# Designing a minibinder against a bacterial DUF192 protein

The target is a DUF192 domain-containing protein from bacteria, possibly one domain of a longer chain.

Target sequence: MLLVLFLQLEKIEINNKILYVEIADNDQKRTLGLMFRKYLPDSMGMLFIFDSSGIYPFWMKNTYIPLSIAFIDENYKIIDIFDLEPLDETSIFPLKKFRYALEVNRNWFKRNNIKVGDKVKFLFLK

The starting design is a helical minibinder of 64 residues.

Starting sequence: QSEELRELLEEYAERFQAILERLAKKNGKPNGPESLTAEDFEQFTEDDIDIYNKFIELQIKLLQ

Structure prediction before any mutation:
């Protein structure tokens, strides 16, 4: 059987920093997220894409990696950033509608001086 | 060196496929990697999770 790579990465840019992301663009991928993963390089993250702007819950069930999450509106602007505790099943609901969410290693946004209000460029859409 | 990485990736791809085939038989449905759910992963043993993570790690090394 021909070997097929399981991971497919796309490229995004924030504050002149390049990040390689896995895409979660359906219910199964979004629900699974980074569950059961034990390693995420600082060059990588996961981009959650929703069919429409809304308020969707996020949690850390079965998620071992300490993460930070940015919620991104339909204009590609970061509207909120949270730190996520491993294995915490408490749902987080941002106060504003978002179209995308980006999970990265804990403190990655802070280390790269990325803040609420910054724009995310999806390099794979152009 | 990259030949060694590809050979190891193929080994772990086969081991991961074996896990998927075992779960498909247990759950009574065929599963591909793209159809896996969080519920399917909850049935993984610790060894299955280790195989999954090694498979992911090897792919990351190949792509970078």

The site on the target includes a greasy N-terminal stretch around Phe6 and Leu7, a helix carrying Gln28, Thr31 and Leu32, the loop from Met35 to Lys38, and another loop bearing Trp59, Lys61 and Asn62. All structures and outcomes here are computed, and none has been tested experimentally. Each variant is made from, and compared with, the best design so far, called the incumbent. Mutation codes always refer to the binder.

## N53K

Problem: What happens when lysine replaces Asn53 in the binder's third helix?

Solution: The variant is far inferior by the score and cannot be placed reliably on the target. Asn53 hydrogen-bonds to the backbone of target Phe36 and Lys38. Lysine probably cannot reproduce that geometry, and it brings positive charge toward target Arg37 and Lys38.

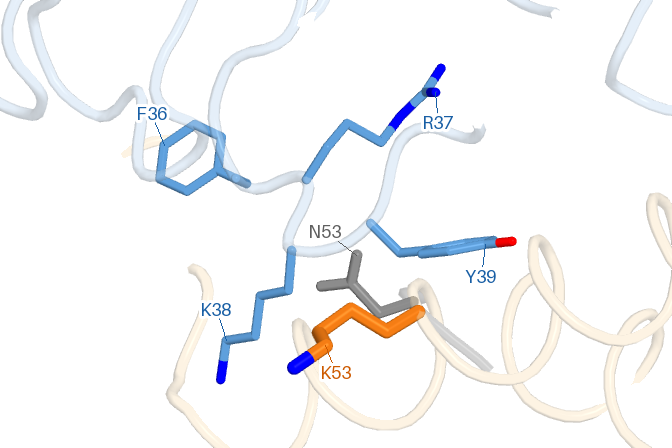
N53K overlaid on the incumbent's pose near target Phe36, Arg37 and Lys38, with the old side chain gray, the new one orange and target residues blue. In every panel, a dashed line is a polar contact in that particular model; the text goes by what most predictions agree on, which may be fewer bonds.

## L5A/Q17M/K25E

Problem: How do these three mutations in the binder's first helix fare?

Solution: They are predicted to be tolerated. Met17 reaches target Leu5, where glutamine had no lasting contact, while binder positions 5 and 25 stay off the interface. Elsewhere, some packing on target Phe6 is lost, possibly offsetting the gain.

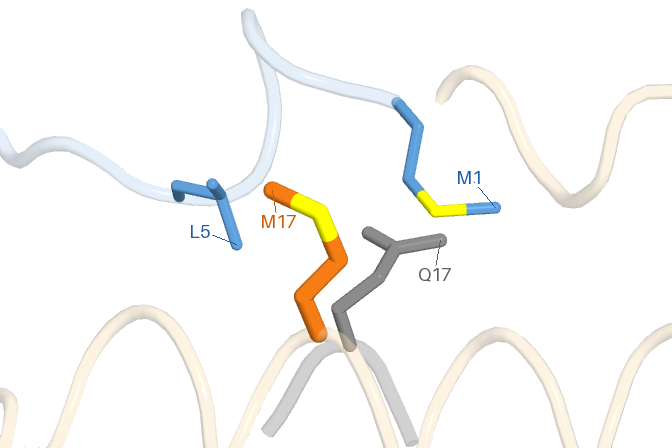
Q17M beside target Met1 and Leu5.

## N53D

Problem: Can aspartate stand in for binder Asn53?

Solution: It underperforms badly in silico, with no dependable pose. Aspartate is nearly the same shape but cannot donate a hydrogen bond. Since both charges fare poorly here, the target backbone seems to favor a compact, neutral amide.

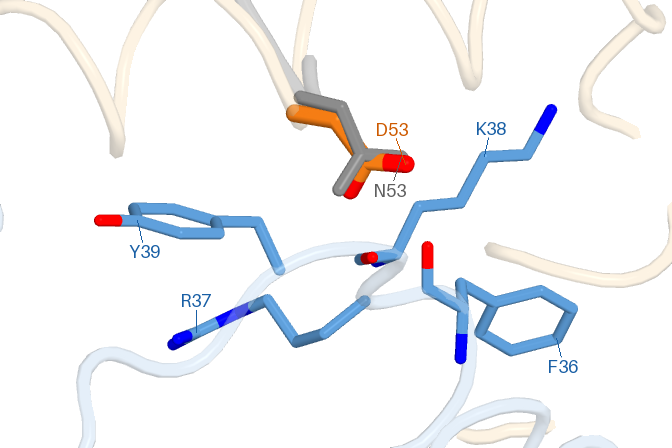
N53D overlaid on the incumbent's pose near target Phe36, Arg37 and Lys38.

## F41W

Problem: What does a larger ring do at Phe41 in the binder's second helix?

Solution: Predicted affinity is about the same. Tryptophan keeps phenylalanine's packing on target Leu32 and Phe36 and extends to Gln28 and Thr31. There is room for it, but touching more surface brings no net benefit.

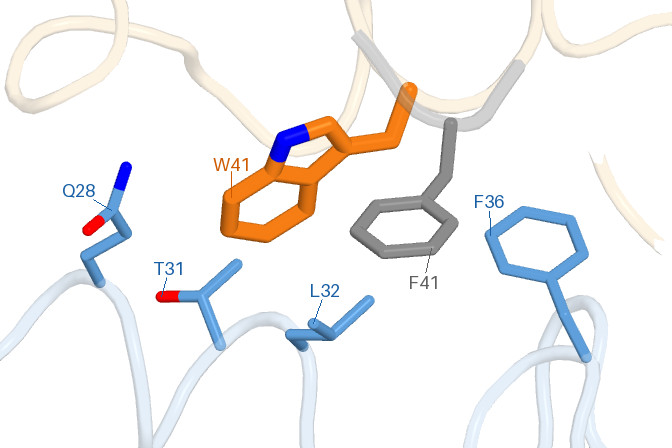
F41W with target Gln28, Thr31, Leu32 and Phe36.

## Q64T

Problem: What follows from putting threonine at the binder's C-terminus?

Solution: The score holds steady. Gln64's hydrogen bond to target Ser43 disappears, and threonine only grazes target Leu9, suggesting that this terminal bond contributes little.

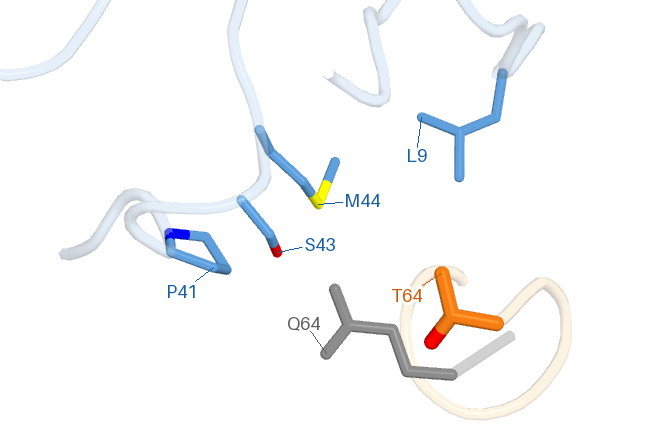
Q64T near target Leu9 and Ser43.

## E34T/Y52F/I60M

Problem: How does a loop mutation fare alongside two in the third helix?

Solution: The variant performs comparably in silico, in a shifted pose. Binder Phe52 lacks tyrosine's hydrogen bond to target Arg37 but still packs against it and Phe36, adding Leu32. Binder Met60 keeps target Leu7 and Met44, trading Tyr39 and Pro41 for Leu9 and Glu22. Binder Thr34 remains peripheral.

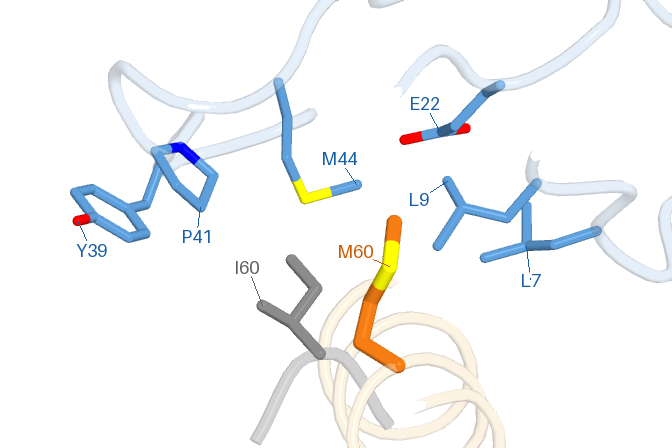
I60M among target Leu7, Leu9, Glu22 and Met44.

## I60F

Problem: Does an aromatic ring suit position 60, late in the third helix?

Solution: It is predicted to be tolerated. Phenylalanine retains isoleucine's contacts with target Leu7, Tyr39, Pro41 and Met44 and adds Leu9. This largely hydrophobic patch appears to accept several shapes.

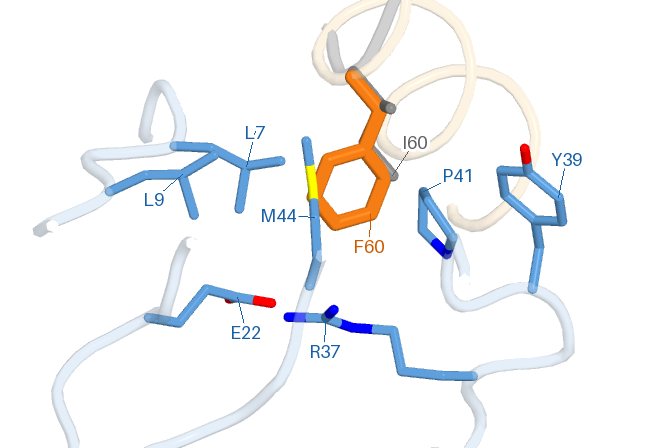
I60F with target Leu7, Leu9, Tyr39, Pro41 and Met44.

## L9M/I49L/Y52R

Problem: What results from two conservative swaps plus arginine at binder position 52?

Solution: Predicted affinity is much lower, and the pose moves. Binder Arg52 loses tyrosine's packing on target Phe36 and sets a positive charge beside target Arg37. Binder Leu49 still meets Phe36, and Met9 makes no lasting contact. Repulsion is a plausible cause, though it is not isolated.

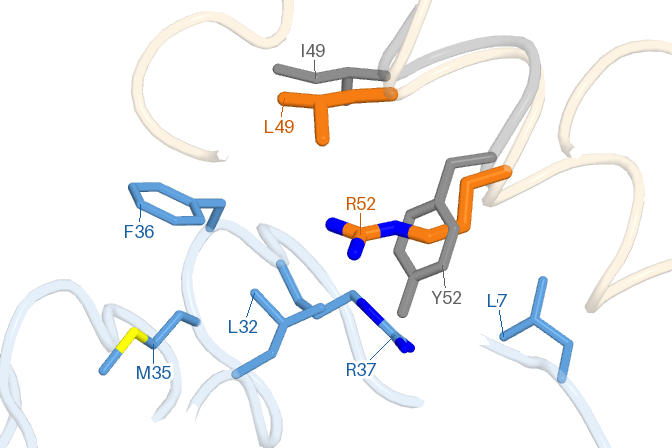
Y52R and I49L near target Phe36 and Arg37, with the earlier binder overlaid on the new pose.

## E42S

Problem: What happens when Glu42 in the second helix shrinks to serine?

Solution: The variant is level with the incumbent by the score. Glutamate's hydrogen bond to target Asn62 goes unreplaced, so it seems dispensable in this pose.

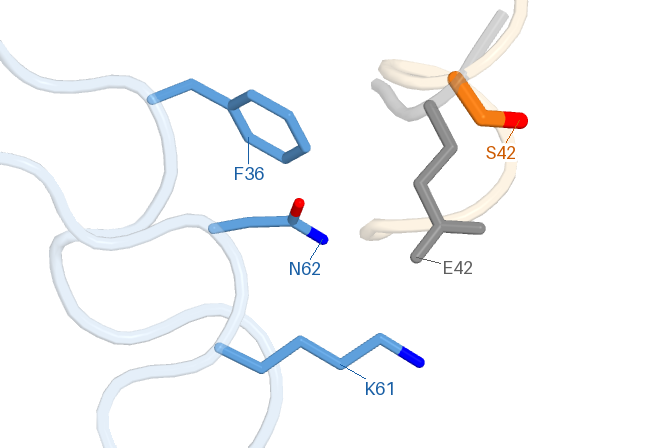
E42S near target Lys61 and Asn62.

## S35Q/T37Y/Q59L

Problem: How do two larger loop residues fare with leucine at position 59 in the third helix?

Solution: The combination is predicted to be severely damaging, and its placement is uncertain. Binder Ser35 and Thr37 only brushed target Gln28, whereas Gln59 hydrogen-bonded to the backbone of target Phe6 and Leu7. Leucine cannot do that, but the bulkier loop could also be responsible.

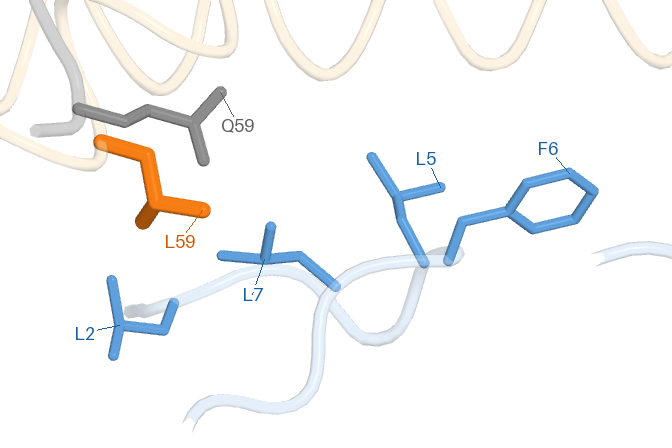
Q59L beside target Leu5, Phe6 and Leu7.

## F41V

Problem: What if binder Phe41 becomes a small, branched valine?

Solution: Predicted affinity is essentially unchanged. Valine keeps target Phe36 but lets go of Leu32. The pose adjusts and binder Leu36 settles against target Gln28 and Leu32, perhaps compensating.

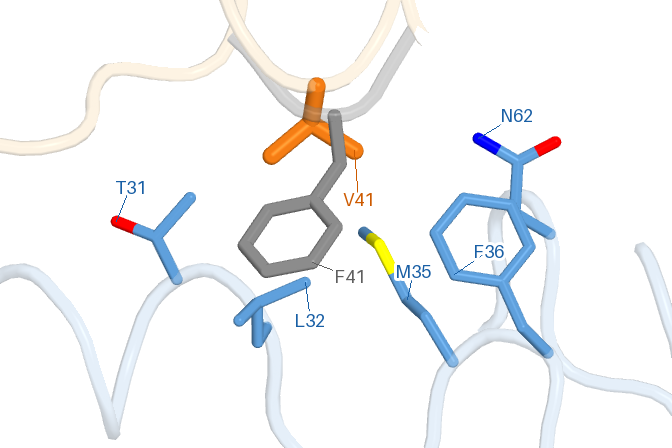
F41V near target Leu32 and Phe36, with the earlier binder overlaid on the new pose.

## Q59W

Problem: Can tryptophan replace binder Gln59?

Solution: It is predicted to be tolerated. The backbone hydrogen bonds vanish, but in a shifted pose the ring packs on target Leu7, Leu9, Glu22 and Met44. Broad packing may substitute for glutamine's polar contacts.

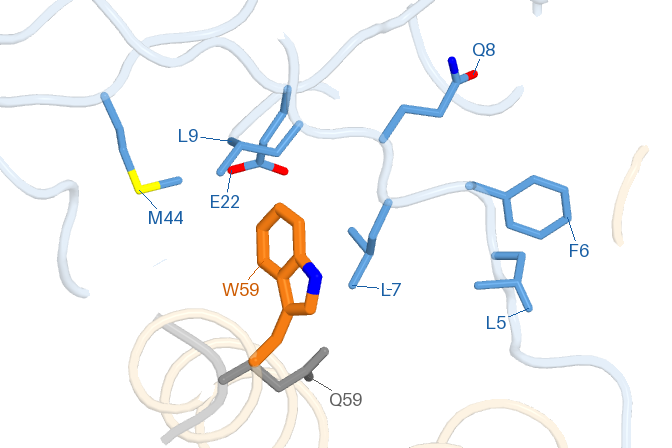
Q59W with target Leu7, Leu9, Glu22 and Met44.

## F41Y

Problem: What does adding a hydroxyl to binder Phe41 do?

Solution: The variant outperforms by a wide margin in silico and becomes the incumbent. Tyrosine keeps target Leu32 and Phe36 and adds Thr31 and Met35. As the binder repositions, its Ala13 meets target Phe6, its Gln17 hydrogen-bonds to the backbone of target Val4, and its Pro33 backbone bonds to target Gln28. The hydroxyl has no identified hydrogen-bond partner, so the gain may reflect better overall seating; the contacts do not fully explain it.

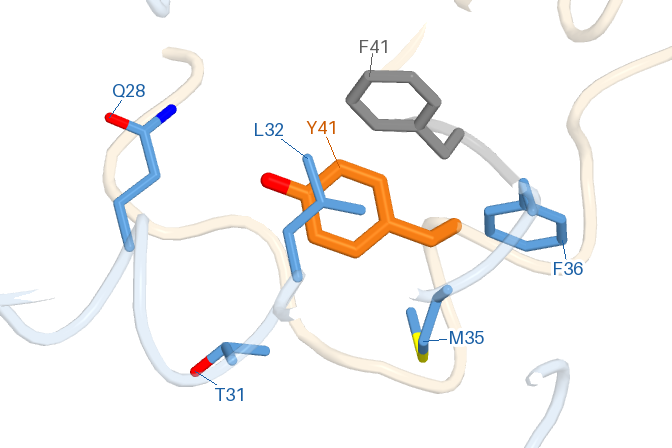
F41Y with target Thr31, Leu32, Met35 and Phe36.

## E39Y/Y41W/Q59F

Problem: How do three aromatic substitutions across the second and third helices compare with the F41Y incumbent?

Solution: The variant is inferior by the score. Binder Trp41 hydrogen-bonds to target Thr31 but gives up Met35 and Phe36. Binder Phe59 loses target Phe6 and the backbone bond to Leu7, while Tyr39 makes no stable contact. The losses at either 41 or 59 could account for the decline.

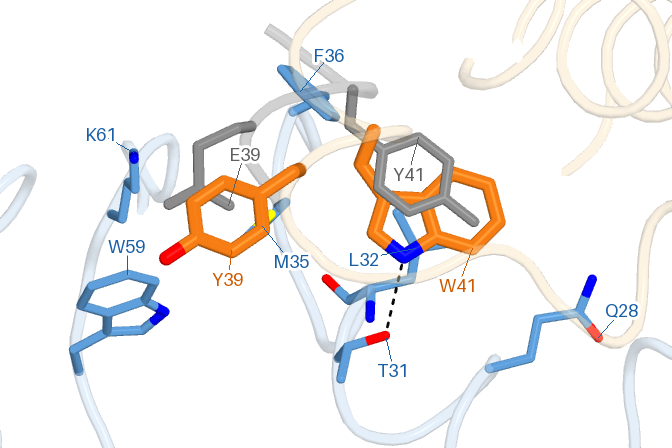
Y41W and E39Y near target Thr31, Met35, Phe36, Trp59 and Lys61.

## Q17G/Y52R/I60Y

Problem: What comes of glycine in the first helix with arginine and tyrosine in the third?

Solution: Predicted affinity is lower. Binder Gly17 forfeits the bond to target Val4 and may weaken its helix. Binder Arg52 bonds to the backbone of target Met35, but loses tyrosine's packing and again sits near positively charged Arg37. Binder Tyr60 gains hydrogen bonds to target Glu22 and Arg37, evidently without rescuing the combination.

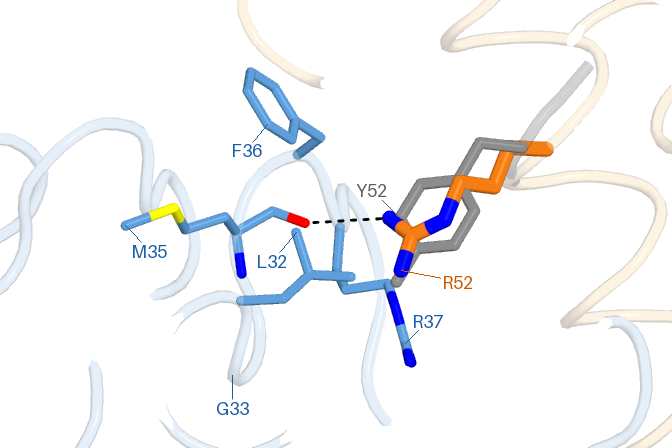
Y52R near target Met35, Phe36 and Arg37.

## Q59T

Problem: Does a shorter polar residue work in place of binder Gln59?

Solution: Threonine is predicted to be highly damaging. It still touches target Leu7 but loses the backbone bond and Phe6, and binder Ala13 and Gln17 also lose their hold on the target's N-terminal stretch. Threonine seems to offer neither glutamine's reach nor tryptophan's broad surface.

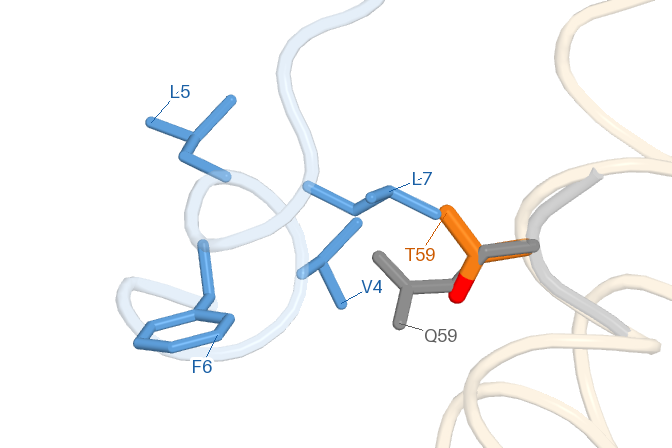
Q59T beside target Val4, Leu5, Phe6 and Leu7.

## L20A/Y41M/Y52V

Problem: What happens when binder Leu20 is trimmed and two tyrosines become aliphatic?

Solution: The variant underperforms heavily in silico and finds no reliable placement. Binder Tyr41 and Tyr52 both covered target Leu32 and Phe36, so replacing them together may leave that patch poorly packed. Binder Leu20 had no lasting target contact but could support the fold.

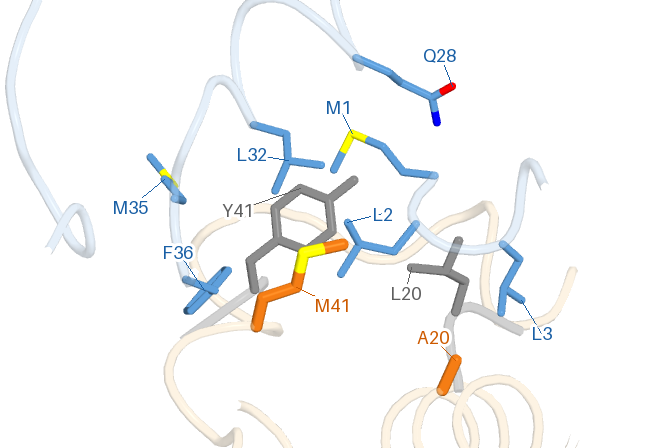
Y41M and L20A with target Leu3, Leu32, Met35 and Phe36.

## A13G/A38L/F55A

Problem: How does enlarging Ala38 in the second helix fare while shrinking residues in the other two?

Solution: The variant is inferior by the score. Binder Leu38 trades target Lys61 for Met35 and Trp59. Binder Gly13 loses target Phe6, and Ala55 gives up phenylalanine's packing on target Val4, Leu5 and Phe6. Uncovering this greasy stretch may be the cost, though no mutation is tested alone.

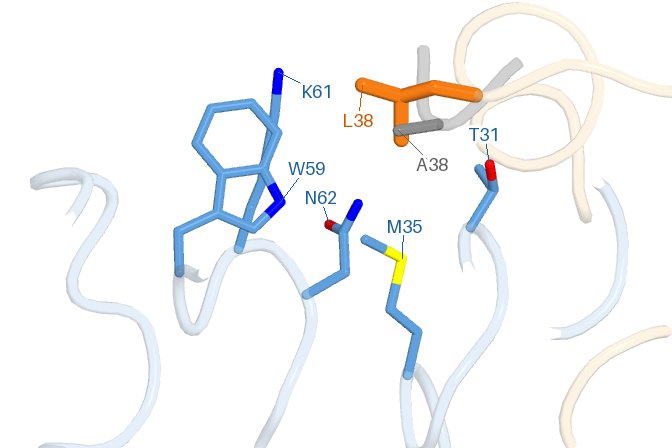
A38L near target Met35, Trp59 and Lys61.

## L8K/E42D/K61E

Problem: What results from introducing or altering a charged residue in each helix?

Solution: The combination is predicted to be advantageous and becomes the incumbent. Binder Asp42 keeps the salt bridge to target Lys61 that Glu42 makes in the F41Y design, adds a hydrogen bond to Asn62, and no longer sits close to negatively charged target Glu89. Binder Lys8 and Glu61 have no steady target contacts but might help through the fold or overall electrostatics, so credit cannot be assigned.

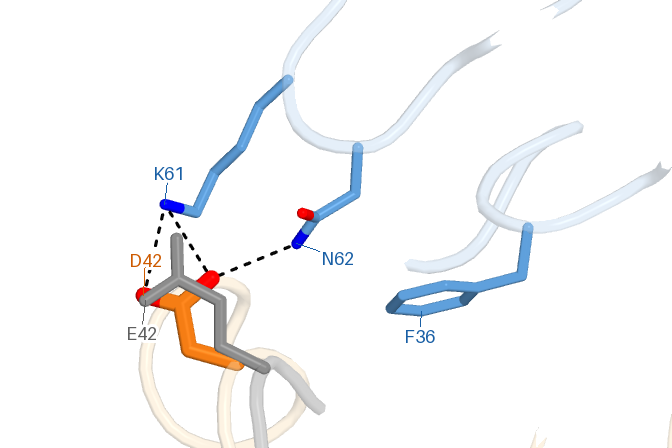
E42D near target Lys61 and Asn62.

## The best design

The overall best carries L8K/F41Y/E42D/K61E. It is far superior to the start by the score, and its interface is predicted with confidence.

Final sequence: QSEELREKLEEYAERFQAILERLAKKNGKPNGPESLTAEDYDQFTEDDIDIYNKFIELQIELLQ

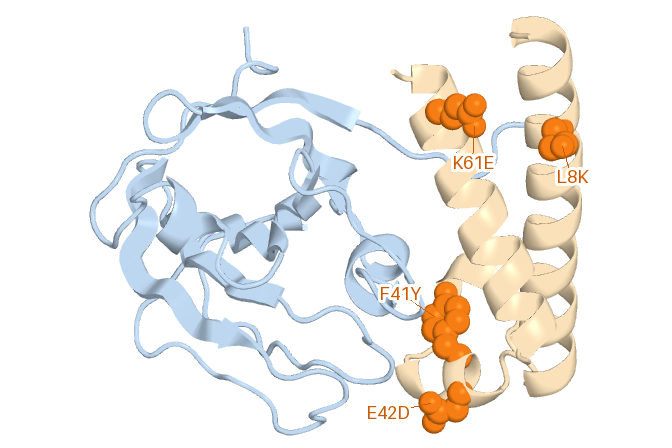
The final complex, with the target pale blue, the binder pale orange and side chains that differ from the start as orange spheres.

## What this target wants from a binder

The predictions favor a binder built around the target's Leu32 and Phe36 patch. Tyrosine is the preferred residue at binder position 41, with an aromatic at 52 and hydrophobic support from Phe44 and Ile49. Next to these, binder Asn53 supplies a neutral amide for the target's loop backbone, and binder Asp50 pairs with target Lys38.

The target's N-terminal stretch favors hydrophobic cover from binder Leu9, Ala13, Phe16, Phe55 and Ile56. Binder position 59 suits glutamine, which reaches the backbone of target Leu7, although tryptophan was tolerated in the starting design. Aspartate at binder 42 complements target Lys61 and Asn62, with the caveat that its benefit appears only in combination. Binder positions 60 and 64 look permissive.

The predictions argue most directly against lysine or aspartate at binder 53 and threonine at 59. Combined mutations also caution against arginine at 52, removing both tyrosines at 41 and 52, and stripping side chains that face the target's N-terminus. Extra contacts alone do not guarantee higher predicted affinity.